The target is a CooT family nickel-binding protein from Methanomassiliicoccales.

Target sequence: MCRSTVYMSTKEGVLELVQNAVRLNLEDDLLIIIDDVGERLELRNVRIQEVNLISNNIVLAKDPSEN

Starting nanobody sequence: QVQLVESGGGLVQPGGSLRLSCAASGRGLEDYVINWVRQPPGKGLEWVSGILLIVDFTTYADSVEGRFTIIRDNDKKMVYLQMTSLKTEDTAVYYCAKGPANRRIGGLDYEGQGTQVTVSS

This is the structural model for those sequences.
Amino acid sequence: MCRSTVYMSTKEGVLELVQNAVRLNLEDDLLIIIDDVGERLELRNVRIQEVNLISNNIVLAKDPSEN
Amino acid sequence: QVQLVESGGGLVQPGGSLRLSCAASGRGLEDYVINWVRQPPGKGLEWVSGILLIVDFTTYADSVEGRFTIIRDNDKKMVYLQMTSLKTEDTAVYYCAKGPANRRIGGLDYEGQGTQVTVSS
Repeated sequence: MCRSTVYMSTKEGVLELVQNAVRLNLEDDLLIIIDDVGERLELRNVRIQEVNLISNNIVLAKDPSEN
Repeated sequence: QVQLVESGGGLVQPGGSLRLSCAASGRGLEDYVINWVRQPPGKGLEWVSGILLIVDFTTYADSVEGRFTIIRDNDKKMVYLQMTSLKTEDTAVYYCAKGPANRRIGGLDYEGQGTQVTVSS
């Protein structure tokens, strides 16, 4: 099964959010990340900054159009 | 980097309230995920709550949802856990920790000695 590490871009670099993500759903302003044991992380006010399909790394960033 | 020290525990009656503090030193809090975990007597650690400060996202274990609230104060470099409607099963040593936002204790990094919360008649 293909698993991704999801990070948040911060002023200090990158912050690991989810180690073994298997699904990301983007519905309107809601990003839902599901890991390999079925736990869900539901985030608003984020955008996907990068998806690296070779390394299976996904980087999120704070959406600059929000506060 | 941020260092975390928790405080504010005590003895309360069932149904009571208590606010725990997680004092941060170092760089600002908004670049971290801060988690609360607890260790009940004779049991392992369990995850309680987390806050992803950069987007102000909070998440809670089902057992505490609606009773516990994470509160942030960036000016004072503090994260609080406001506990209400306390039950005897909330008795534990509470820790604040840095780590992933995946609602689990794996990968959490805590440095404090914890703060004891005892809920008893």

All structures and changes in binding described here were predicted by computation, and none was measured.

## Candidate 1: A101W

The swap A101W, in the binder's CDR3 loop (numbered sequentially along the chain), gave a poorer predicted binder than the start. Neither molecule could be placed reliably on the target, so no contacts explained the difference. The start remained the working design.

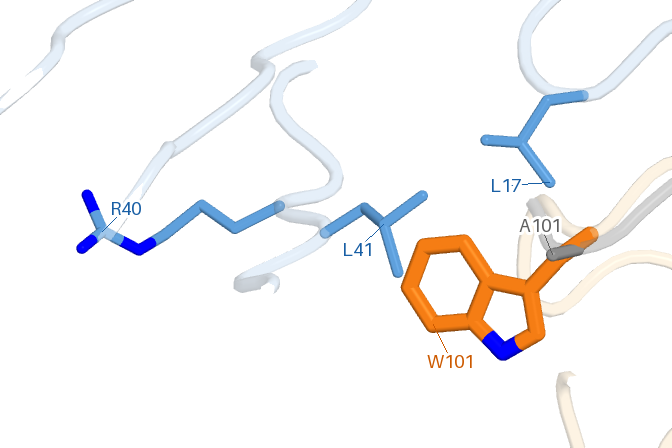
A101W is shown with the old side chain in gray, the new one in orange and target Leu17, Arg40 and Leu41 in blue. Here and below, any dashes link polar atoms that lie close in one sampled model; a bond that most other predictions lack is treated as absent in the text.

## Candidate 2: L52H

With L52H, in CDR2, predicted affinity was lower. A polar ring replaced an aliphatic side chain, but the binding mode stayed uncertain and offered no structural explanation.

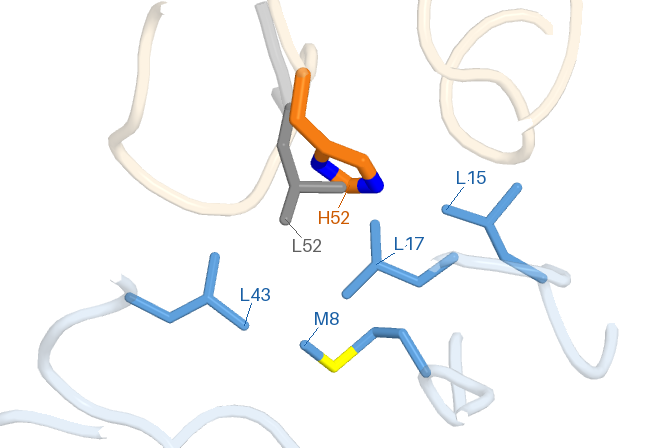
L52H is shown with target Met8, Leu15, Leu17 and Leu43.

## Candidate 3: R27T and A101Y

Pairing R27T in CDR1 with A101Y reduced predicted binding. One swap removed a positive charge and the other added an aromatic ring. With two changes and still no dependable pose, I could blame neither alone.

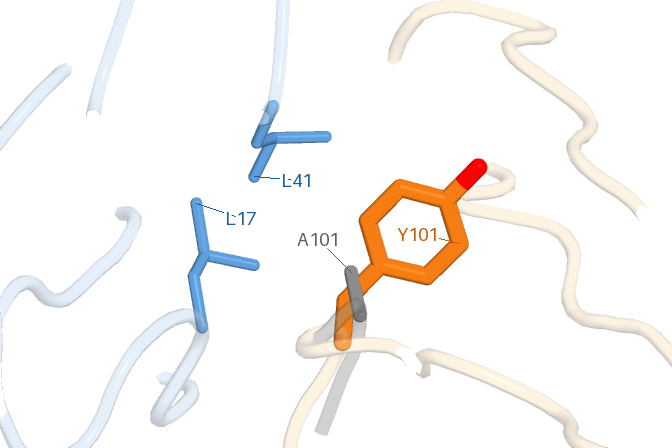
A101Y is shown with target Leu17 and Leu41.

## Candidate 4: L52I

L52I made a far better predicted binder and became the working design. The nanobody now took up a well-defined pose, with its Ile52 against Leu17 on a target strand. Isoleucine is as large and about as hydrophobic as leucine but branches closer to the backbone, so the gain probably came from shape, either in the fit itself or in how CDR2 was held.

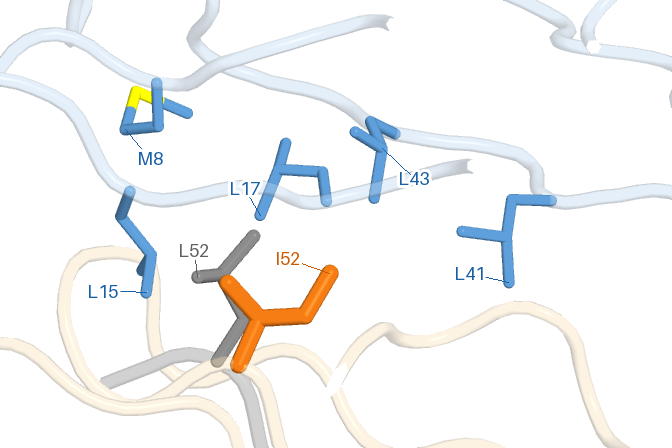
L52I appears among target Met8, Leu15, Leu17, Leu41 and Leu43.

## Candidate 5: A101K

Predicted affinity was much lower with A101K. The binder's Ala101 had formed a main-chain hydrogen bond with the backbone of target Leu17, whereas the lysine variant had no trustworthy placement at all. A long, charged side chain was presumably hard to accommodate where the two backbones met.

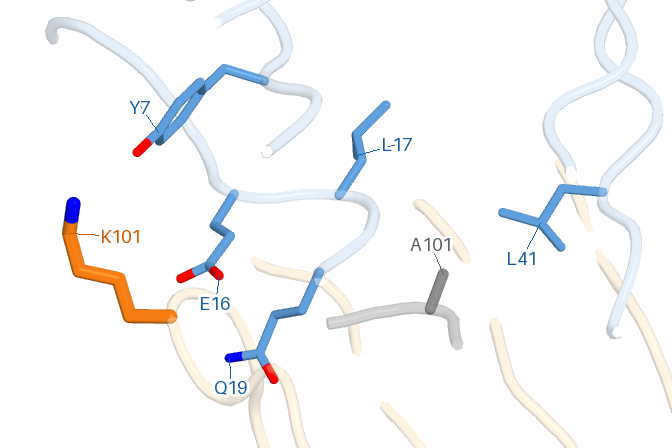
The A101K variant is laid onto the earlier design's pose, with target Tyr7, Glu16, Leu17, Gln19 and Leu41.

## Candidate 6: D31K

D31K, in CDR1, reduced predicted binding. Locally the chemistry looked attractive: binder Asp31 had lain against the like-charged target Glu12, and lysine kept that packing while forming a salt bridge. However, binder Arg27 lost its own bridge to Glu12, so the swap may merely have traded one ion pair for a less useful one.

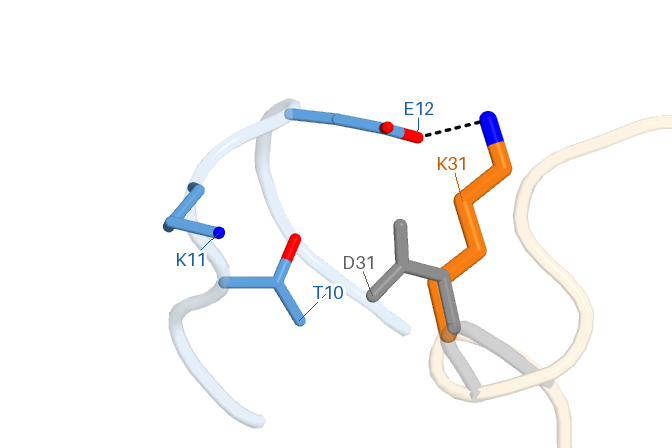
D31K is shown beside target Thr10, Lys11 and Glu12.

## Candidate 7: F57T

F57T, in CDR2, improved predicted binding and was carried forward. Binder Phe57 had rested on target Leu41 and Leu43. Threonine kept only the Leu43 contact, but binder Ile52 now reached Leu41. Removing the ring may have let the loop settle more closely onto these hydrophobic strand residues.

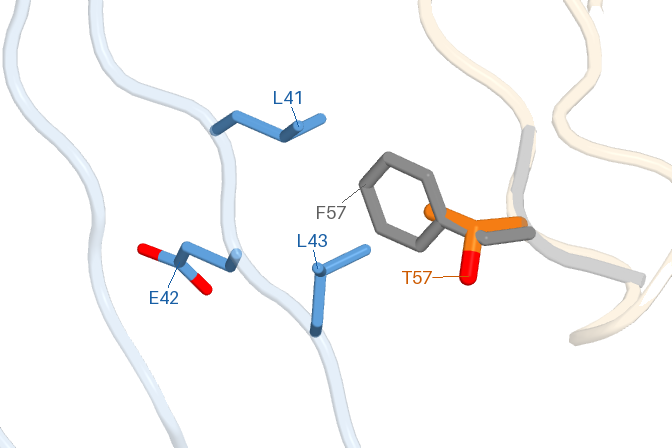
F57T is shown with target Leu41, Glu42 and Leu43.

## Candidate 8: N102T

The CDR3 swap N102T gave a much poorer predicted binder. Binder Asn102 had packed against target Val18 and Gln19 while hydrogen-bonding to the Gln19 backbone and to Asp35. Threonine only grazed this area, and binder Arg104 lost its salt bridge to target Asp36. The shorter, branched side chain probably could not reproduce the amide's reach and bonding geometry.

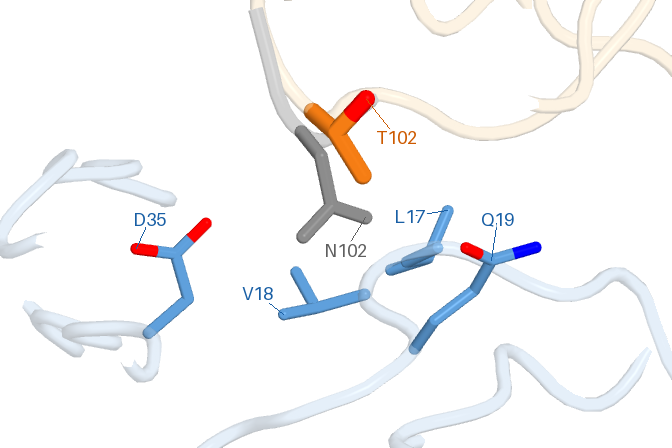
N102T appears with target Leu17, Val18, Gln19 and Asp35.

## Candidate 9: P100L and R103S

Together, P100L and R103S in CDR3 sharply reduced predicted binding. Leucine kept proline's contact with target Gln19 and added Glu16 and Leu17, while serine gave up arginine's salt bridge to target Glu39. The binder also lost its Arg27 bridge to Glu12 and its Asn102 packing against Gln19. A looser loop, the missing charge or both could have been responsible.

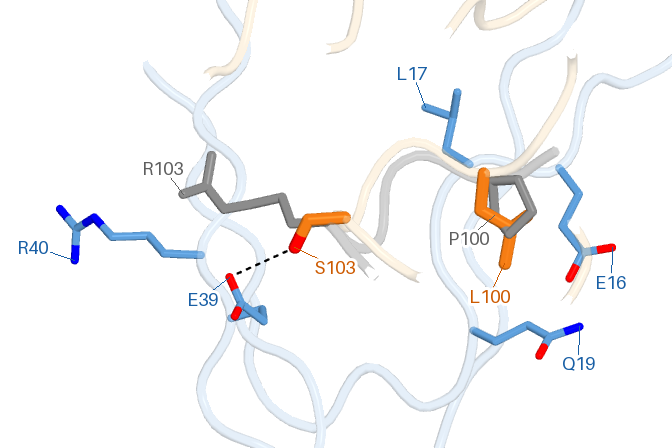
P100L and R103S are shown with target Glu16, Leu17, Gln19, Glu39 and Arg40.

## Candidate 10: R104G

R104G left predicted binding essentially unchanged and was not kept. Binder Arg104 had formed salt bridges with target Asp35 and Asp36 and leaned on Val37, whereas glycine made no lasting contact. Those ion pairs apparently contributed little overall, as often happens when water competes for charged groups.

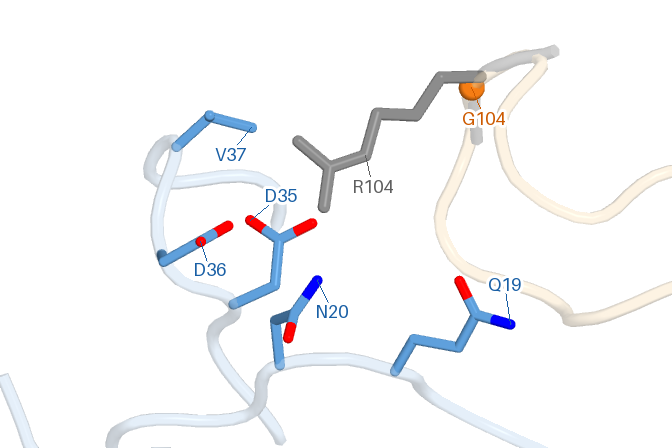
R104G is shown with target Gln19, Asn20, Asp35, Asp36 and Val37.

## Candidate 11: N102F

Predicted affinity was lower for N102F. The asparagine's hydrogen bonds disappeared and the pose shifted, leaving binder Phe102 against target Leu17, with a backbone hydrogen bond to Glu16. Elsewhere, binder Pro100 and Arg104 found new hydrogen bonds, but Ile54 lost its bond to target Lys62 and Arg27 its bridge to target Glu12. The rearrangement seemed to compensate only in part.

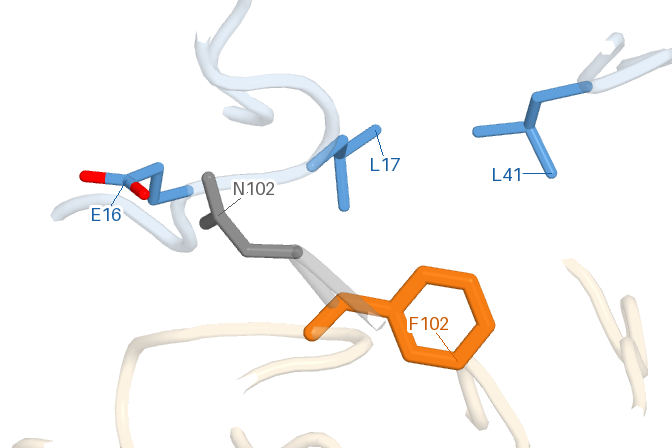
N102F is shown with the old binder laid onto the new pose, beside target Glu16, Leu17 and Leu41.

## Candidate 12: N102L

N102L was a far poorer predicted binder than the working design. Of the asparagine's contacts, leucine retained only the packing against target Val18, although binder Ala101 gained a contact with target Leu41. Since leucine is close to asparagine in size, the result pointed to the amide's hydrogen bonds as the important feature.

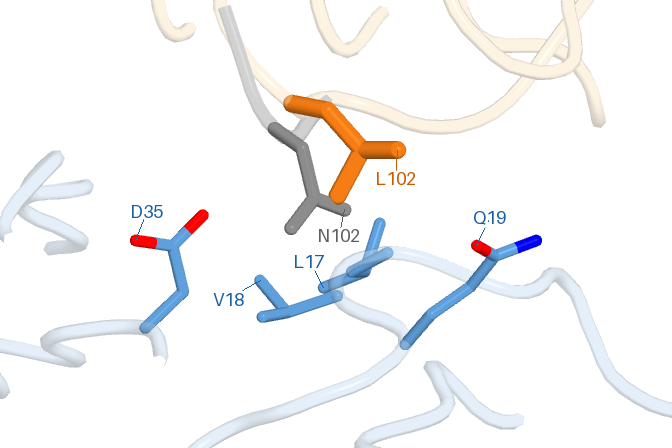
N102L appears with target Leu17, Val18, Gln19 and Asp35.

## Candidate 13: T59I

With T59I, just past CDR2, predicted affinity was about the same, and the threonine stayed. Both side chains merely brushed target Leu41, which suggested a peripheral position. Binder Arg103 meanwhile exchanged its salt bridge with target Glu39 for packing against that residue and a hydrogen bond to the target's Arg40 backbone.

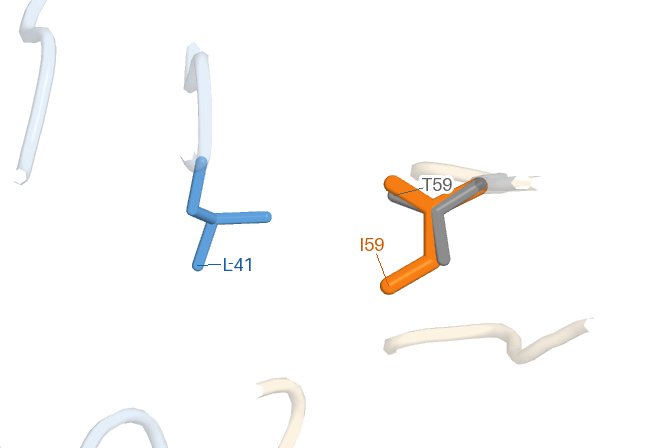
T59I is shown beside target Leu41.

## Candidate 14: A101G and R104H

Predicted binding was greatly reduced by A101G with R104H. The pose moved, and binder residue 101 lost its backbone bond to target Leu17. The histidine hydrogen-bonded to target Glu16 in place of arginine's contacts with Asp35, Asp36 and Val37, while binder Pro100 and Asn102 came away from target Gln19 and Val18, respectively. Glycine may have loosened CDR3, but histidine could also have favored the new pose, and neither swap was tried alone.

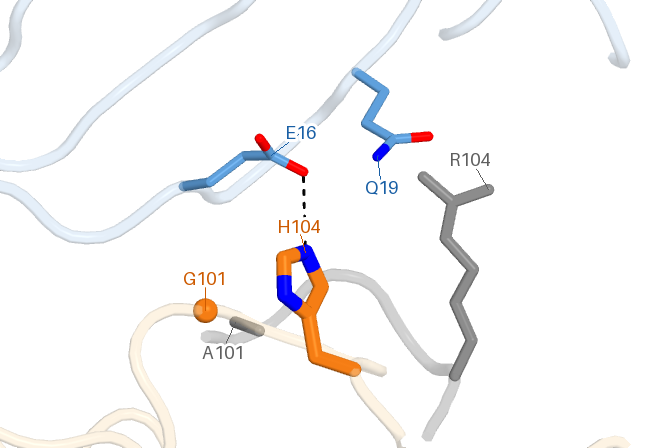
A101G and R104H are shown with the old binder laid onto the new pose, beside target Glu16 and Gln19.

## Candidate 15: V55L and T57N

Predicted affinity was higher with V55L and T57N, and both CDR2 swaps entered the working design. Binder Val55 had only skimmed the target, whereas the longer leucine packed against its Met8, Leu43 and Val46. Binder Asn57 kept the contact with target Leu43 and added a hydrogen bond to the Glu42 backbone, while binder Ile54 lost its packing against Met8. Better filling of the hydrophobic patch and the new bond were both plausible contributors, but their shares could not be separated.

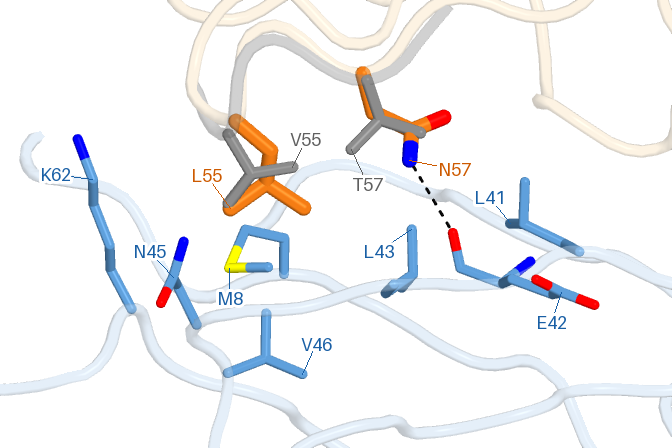
V55L and T57N appear among target Met8, Leu41, Glu42, Leu43, Asn45, Val46 and Lys62.

## Candidate 16: A101L

A101L yielded a poorer predicted binder and was set aside. Leucine preserved the backbone bond to target Leu17 and reached Leu41, and binder Leu55 gained a contact with target Lys62. Binder Ile52, however, lost its hold on Leu41, so the added bulk may have competed for a surface that CDR2 already covered.

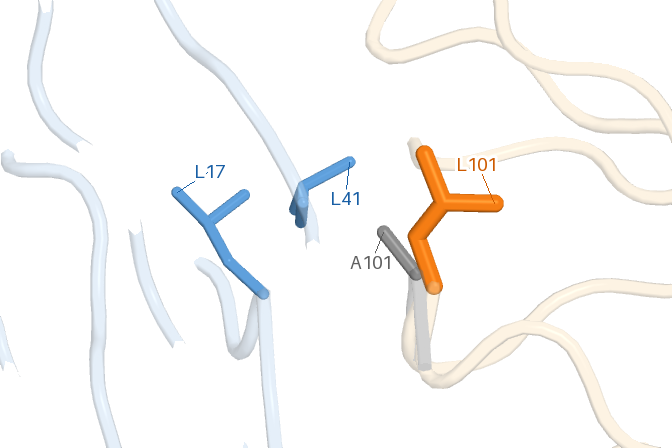
A101L is shown with target Leu17 and Leu41.

## The final design and what the target favored

Candidate 15 was the best overall. It differed from the start by L52I, V55L and F57N, and was a far better predicted binder with a confidently modelled interface.

Final sequence: QVQLVESGGGLVQPGGSLRLSCAASGRGLEDYVINWVRQPPGKGLEWVSGIILILDNTTYADSVEGRFTIIRDNDKKMVYLQMTSLKTEDTAVYYCAKGPANRRIGGLDYEGQGTQVTVSS

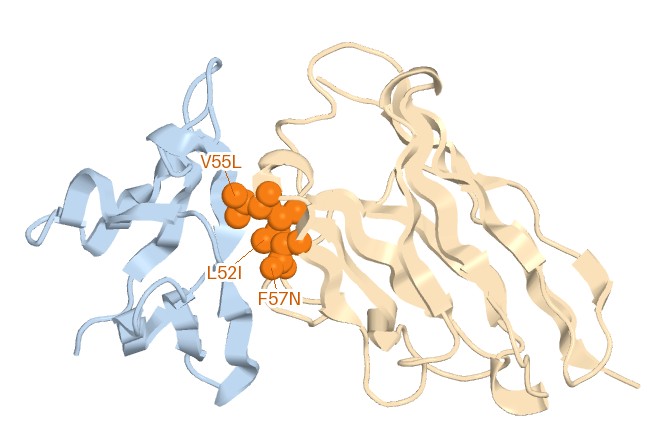
The whole final complex is shown with the target in pale blue, the binder in pale orange and the side chains that differ from the start as orange spheres.

The predictions favored a binder whose CDR2 covered the target's hydrophobic strand residues with well-fitted aliphatic side chains: isoleucine at 52 against Leu17 and Leu41, and leucine at 55 against Met8, Leu43 and Val46. At binder position 57, a smaller polar residue was preferred to phenylalanine, though asparagine there and leucine at 55 were supported only as a pair.

In CDR3, the predictions favored alanine at 101, with its backbone bonded to target Leu17, and asparagine at 102, bonded to target Gln19 and Asp35. Larger residues at 101 and every replacement tried at 102 lowered predicted affinity, as did the paired swaps at 100 and 103 and at 101 and 104. Salt bridges were a less reliable guide, since binder Arg104 could become glycine at little predicted cost and a new bridge from position 31 came with reduced predicted binding. Overall, the models rewarded close hydrophobic fit and hydrogen bonds to the target's backbone over added bulk or charge pairing.